# Mutating a nanobody against a tetratricopeptide repeat protein

The target is a tetratricopeptide repeat protein from Actinomycetes: MPLLKKVLTDRVRLLGDEHPDTLTSRANLAAAYWQAGRTNDAIPLLKKVLTDRVRLLGDEHPNTLTSRANLAAAYWQAGRTNDAITLLKKVLTDRVRLLGDEHPDTVAAARVLGVWRAAA

The starting nanobody, numbered sequentially along its chain, is: QVQLVESGGGLVQAGGSLRLSCAASRSDFRVYLWGWYRQAPGKQRELVADILSSGTTNYADSVKGRFTIARDNAKNTAYLQMNSLKPEDTAVYYCNADDLREIDGNLWGQGTQVTVSS

All structures and effects on binding described here are computed, not measured.

## p.Leu100Phe/p.Gly105Ile/p.Asn106Tyr

Q: Do these three CDR3 mutations make the nanobody less effective at binding?

A: Yes, it is predicted to be far less effective. In the parent, binder Leu100 rests against target Lys89 and Leu92, and binder Asn106 against target Arg117. With three larger side chains, no reliable binding pose emerges. Crowding is a plausible cause, though no single mutation can be blamed.

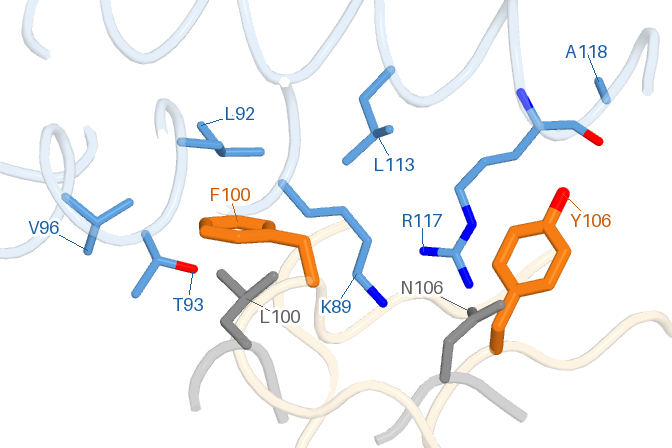
p.Leu100Phe/p.Asn106Tyr near target Lys89, Leu92 and Arg117, with old side chains gray, new ones orange and target residues blue. The close-ups each come from a single predicted structure, whose polar contacts are dashed; the discussion ignores those that don't recur across predictions.

## p.Leu33Phe/p.Thr56Met/p.Asp98Gly

Q: After these mutations, how well does the nanobody bind?

A: Probably far less well, and its placement becomes uncertain. Binder Leu33 and Thr56 only graze the target in the parent, but Asp98 forms salt bridges with target Lys89 and Arg117. Glycine cannot supply that charge, making it the leading suspect.

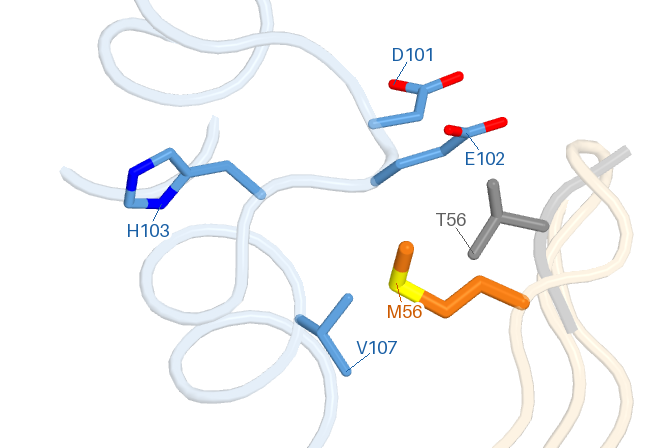
p.Thr56Met beside target Asp101, Glu102 and Val107.

## p.Ile103Val

Q: True or false: p.Ile103Val would boost affinity?

A: False; predicted affinity stays about level, and the parent is kept. Binder Ile103 hydrogen-bonds through its backbone to target Lys89, whereas valine merely brushes that lysine. This particular bond appears dispensable.

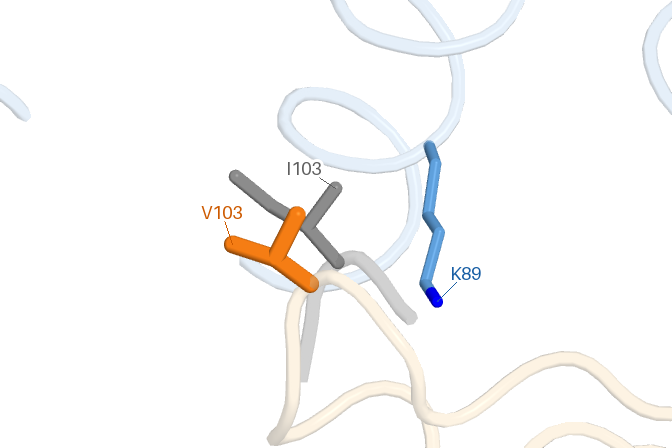
p.Ile103Val beside target Lys89.

## p.Tyr59His/p.Asp98Val/p.Leu100Asn

Q: Do these mutations loosen the nanobody's hold on the target?

A: Yes, the modelled hold is greatly reduced, with no dependable pose. Binder Tyr59 has no consistent contact to lose. However, Val98 removes the charge paired with target Lys89 and Arg117, and Asn100 puts a polar group where leucine meets target Leu92. Either could undermine the interface.

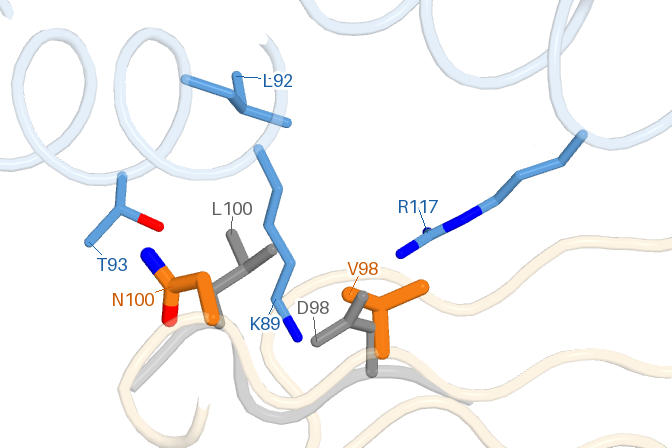
p.Asp98Val/p.Leu100Asn overlaid on the parent's pose, with target Lys89, Leu92 and Arg117.

## p.Leu52Lys/p.Tyr59Trp/p.Asp98Glu

Q: True or false: this combination would cost some binding?

A: True, a large loss is predicted, and the variant cannot be placed with confidence. It replaces binder Leu52, which lies against target Asp101, and lengthens the acid bridging target Lys89 and Arg117. Charge alone may not suffice at binder position 98, although the other mutations could equally be responsible.

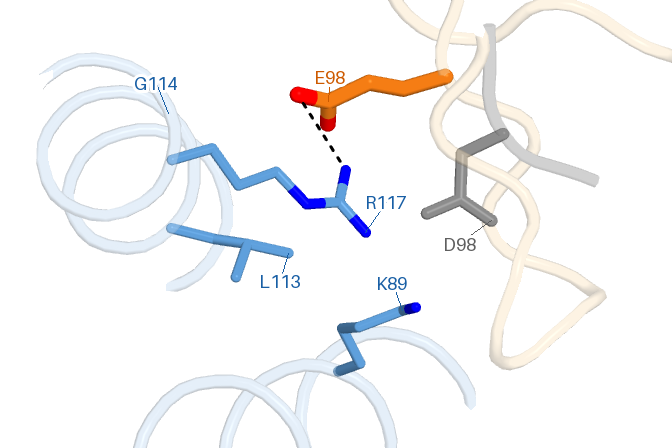
p.Asp98Glu with target Lys89, Leu113 and Arg117.

## p.Leu52Ala/p.Asn58His/p.Glu102Asp

Q: Does this set render the nanobody less effective?

A: Yes, predicted binding is far weaker, and no trustworthy pose remains. In the parent, binder Leu52 contacts target Asp101, binder Asn58 skims target Arg111, and the backbone of binder Glu102 bonds to target Lys89. Aspartate could still offer that backbone bond, so lost packing at position 52 is a likelier, if unproven, explanation.

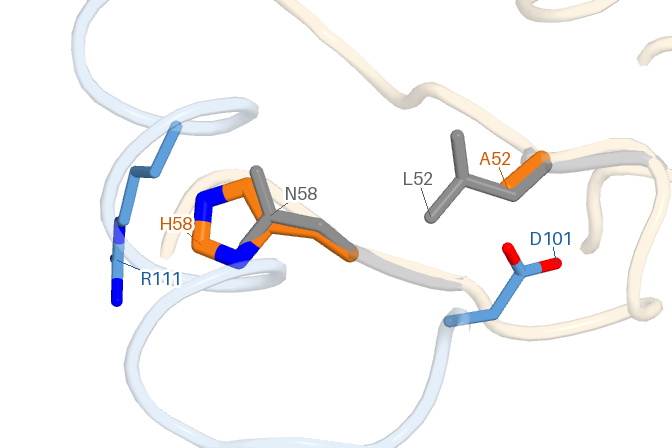
p.Leu52Ala/p.Asn58His overlaid on the parent's pose, with target Asp101 and Arg111.

## p.Asn106Asp

Q: How well does the nanobody bind after p.Asn106Asp?

A: Probably better than before, and this variant becomes the parent. Binder Asn106 already lies against target Arg117. Aspartate, nearly identical in shape, keeps that contact and adds a salt bridge. The gain plausibly comes from supplying a complementary charge where the side chain already fits.

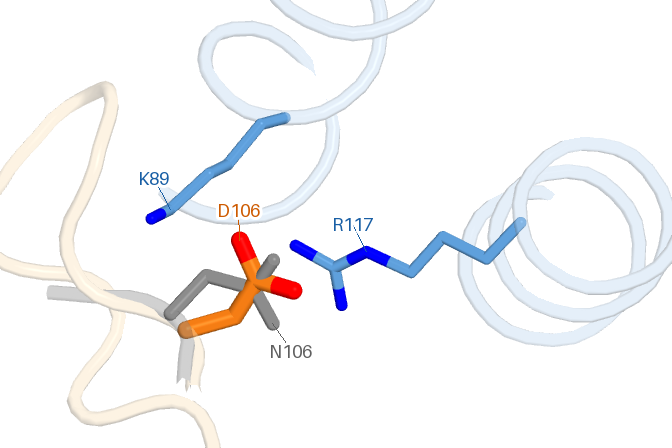
p.Asn106Asp with target Lys89 and Arg117.

## p.Asp50Leu/p.Glu102Trp/p.Asp106Trp

Q: True or false: exchanging these three acids for hydrophobic residues would raise affinity?

A: False; computed affinity hardly moves, so the parent stays. Binder Leu50 packs more closely on target Ala110, and binder Trp102 preserves the backbone bond to target Lys89. Binder Trp106 gives up the salt bridge but lies against target Arg117 and Ile85. Elsewhere, binder Tyr37 and Tyr59 gain hydrogen bonds, while Leu100 loses its contacts with target Leu92 and Thr93. Gains and losses seem to cancel.

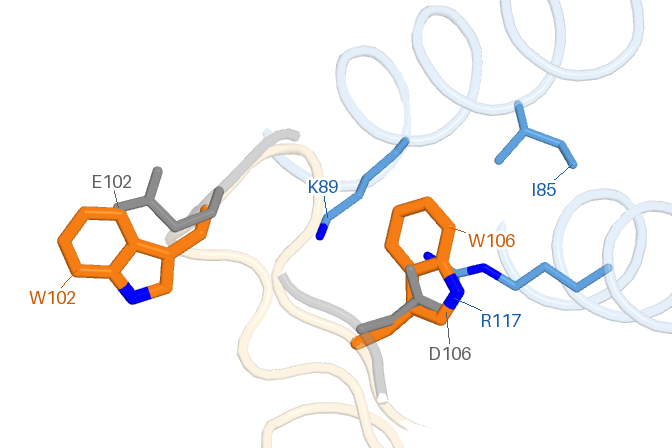
p.Glu102Trp/p.Asp106Trp with target Ile85, Lys89 and Arg117.

## p.Leu33Tyr/p.Asp98Asn/p.Asp106Thr

Q: Might these mutations reduce the hold on the target?

A: Yes, the expected hold is far weaker, and no convincing complex emerges. Binder positions 98 and 106 both become neutral, removing the acids that pair with target Lys89 and Arg117. That probably matters, but so may the added bulk at binder position 33.

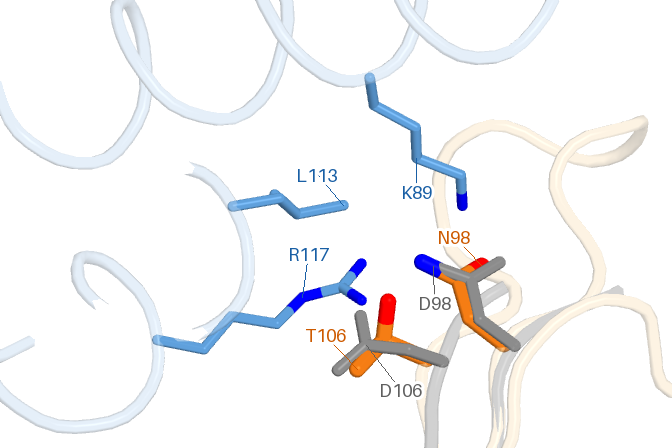
p.Asp98Asn/p.Asp106Thr overlaid on the parent's pose, with target Lys89, Leu113 and Arg117.

## p.Asp50Gln

Q: True or false: p.Asp50Gln would sacrifice some binding?

A: False; it gains predicted binding and is carried forward alongside Asp106. Binder Asp50 scarcely reaches target Ala110. The longer glutamine packs against it and hydrogen-bonds to the backbone of target Ala110 and Arg111, while binder Tyr59 gains a backbone bond to that arginine. Unlike a charged aspartate, an amide side chain can donate hydrogen bonds to backbone carbonyls, which likely explains the benefit.

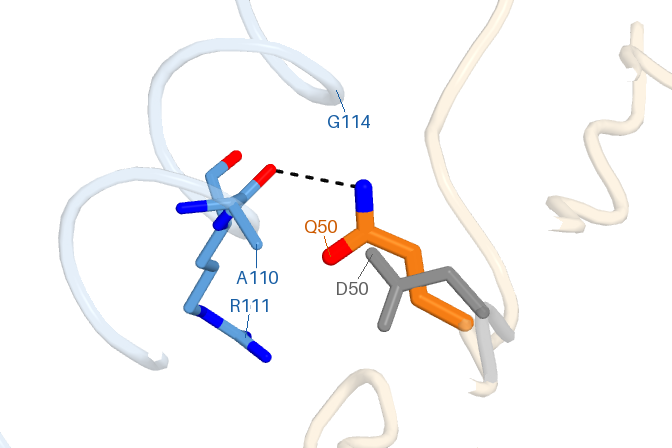
p.Asp50Gln with target Ala110, Arg111 and Gly114.

## p.Glu102Ser

Q: Does p.Glu102Ser make binding less effective?

A: No, it is predicted to be about equally effective, and the parent is retained. Binder position 102 bonds to target Lys89 through its backbone, which serine does just as glutamate does. The neighbouring bond from binder Ile103 disappears, again at no evident cost.

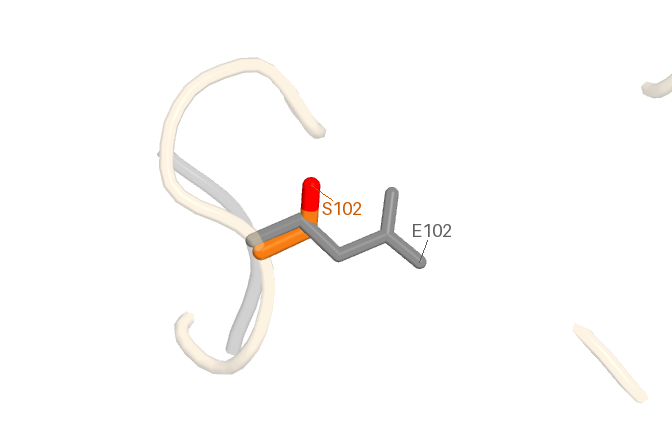
p.Glu102Ser, with no target residue near enough to be drawn.

## p.Tyr32Phe/p.Leu33Phe/p.Gly105Phe

Q: With these three phenylalanines, how well does the nanobody bind?

A: Probably far less well than the parent. Binder Phe32 still contacts target Val96 and Asp101 but, lacking tyrosine's hydroxyl, loses the hydrogen bond to that aspartate. Binder Phe33 now presses on target Leu92 and Leu113, and binder Phe105 adds a backbone bond to target Lys89. Although other hydrogen bonds also appear, binder Gln50 loses its bond to target Arg111, and binder Trp108 leaves target Arg117. The new bulk may shift the nanobody out of a better fit.

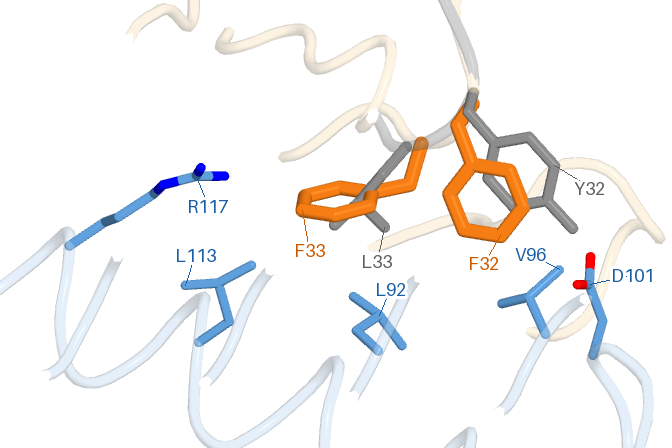
p.Tyr32Phe/p.Leu33Phe with target Leu92, Val96, Asp101 and Leu113.

## p.Gln50Thr/p.Ser54Phe/p.Asp106Arg

Q: True or false: these mutations would increase affinity?

A: False; predicted affinity drops sharply, and the pose is unresolved. Binder Thr50 is probably too short to reproduce glutamine's bonds, and Phe54 lacks the hydroxyl that engages target Asp101. Binder Arg106 puts a positive charge where an acid pairs with target Arg117, inviting repulsion. All three could contribute.

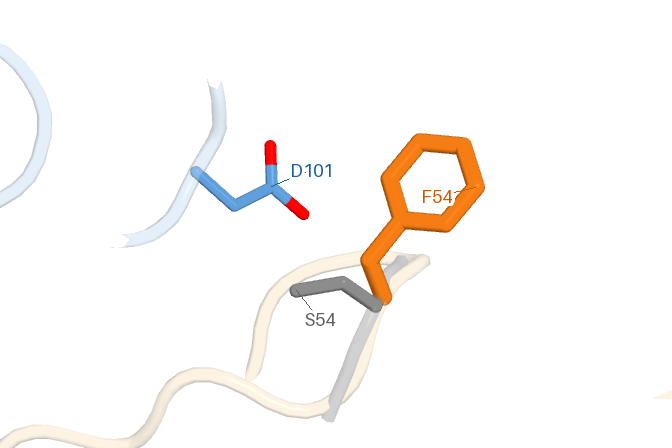
p.Ser54Phe overlaid on the parent's pose, beside target Asp101.

## p.Asp99Asn/p.Ile103Arg/p.Gly105Ser

Q: Do these CDR3 mutations weaken the nanobody's hold?

A: No, the modelled hold becomes firmer, and all three pass into the new parent. None of the new residues touches the target consistently. Instead, the backbone bonds to target Lys89 move from binder positions 102 and 103 to Arg101 and Asp104. The loop may settle into a more favorable shape, but the contacts do not reveal which mutation is responsible.

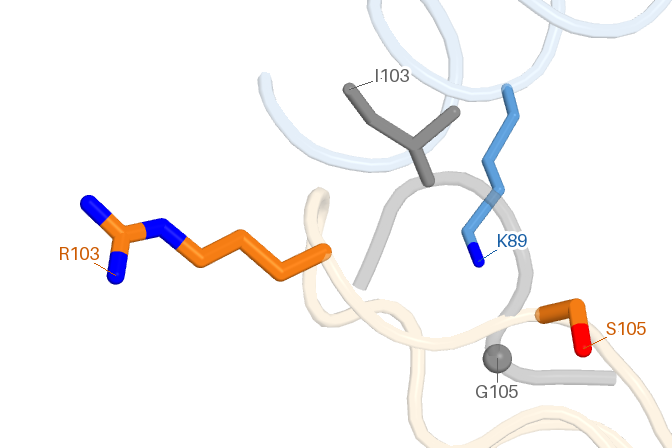
p.Ile103Arg/p.Gly105Ser near target Lys89, with the previous parent overlaid on the new pose.

## p.Leu33Trp/p.Tyr59Ile/p.Asp106Trp

Q: True or false: this trio would cost the nanobody some binding?

A: True, the computed loss is large. Binder Trp33 gains packing on target Leu92 and Leu113, but binder Ile59 loses the bond to target Arg111, and binder Trp106 forfeits the salt bridge to target Arg117. Binder Arg45 and Gln50 also lose hydrogen bonds to the target's backbone. Since Trp106 is tolerated in an earlier combination, suspicion leans toward positions 33 and 59.

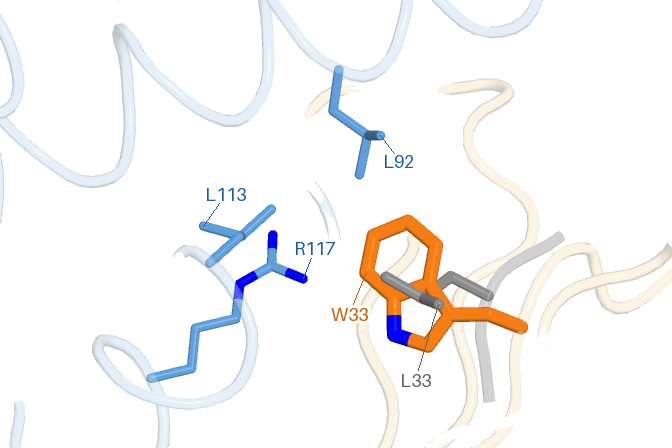
p.Leu33Trp with target Leu92, Leu113 and Arg117.

## p.Ser54Phe

Q: Does p.Ser54Phe alone render the nanobody less effective?

A: Yes, predicted binding is weaker, so serine stays. Binder Phe54 keeps the packing and backbone bond with target Asp101 but loses the side-chain hydrogen bond, and binder Gln50 no longer packs against target Ala110. A small hydroxyl apparently suits this carboxylate better than an aromatic ring does.

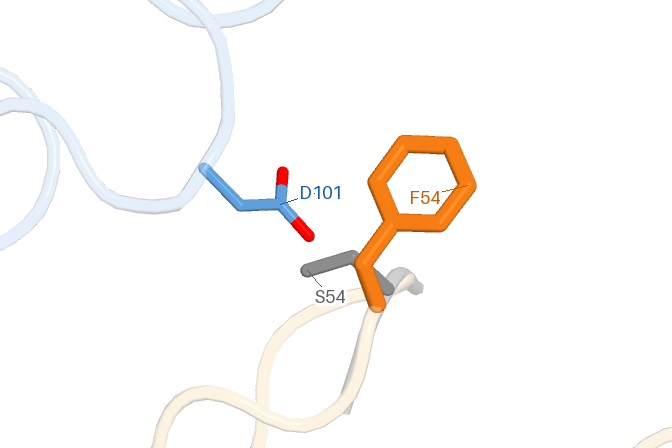
p.Ser54Phe beside target Asp101.

## What this target wants from a binder

The best design carries p.Asp50Gln/p.Asp99Asn/p.Ile103Arg/p.Gly105Ser/p.Asn106Asp, has a confidently modelled interface, and is predicted to bind far better than the starting nanobody: QVQLVESGGGLVQAGGSLRLSCAASRSDFRVYLWGWYRQAPGKQRELVAQILSSGTTNYADSVKGRFTIARDNAKNTAYLQMNSLKPEDTAVYYCNADNLRERDSDLWGQGTQVTVSS

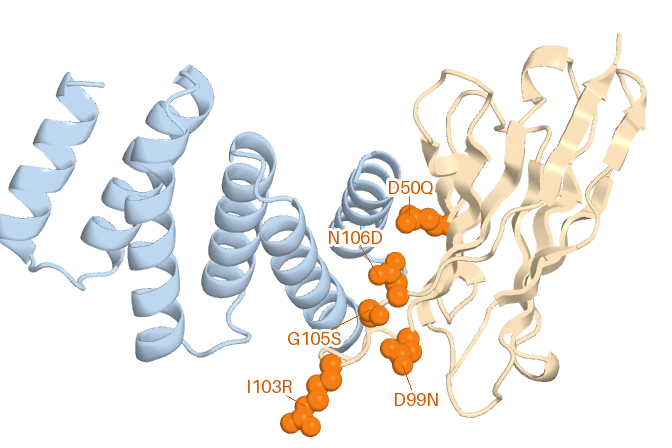
The final complex, with the target pale blue, the binder pale orange and side chains that differ from the start as orange spheres.

The predictions favor aspartates at binder positions 98 and 106, facing the positive patch formed by target Lys89 and Arg117. Around them, binder Leu100 and Trp108 supply packing, while the CDR3 backbone bonds to target Lys89. Positions 102 and 103 of that loop accept varied side chains, and Asn99, Arg103 and Ser105 are favored as a group.

Elsewhere, the predictions favor well-placed hydrogen-bond donors: binder Gln50 reaching the target helix at Ala110 and Arg111, and the hydroxyls of binder Ser54 and possibly Tyr32 meeting target Asp101.

They argue against phenylalanine at binder position 54. They also discourage replacing binder Asp98, Leu52 or Leu100, or putting an aromatic residue at position 33, although each of those mutations appears only in combination with others.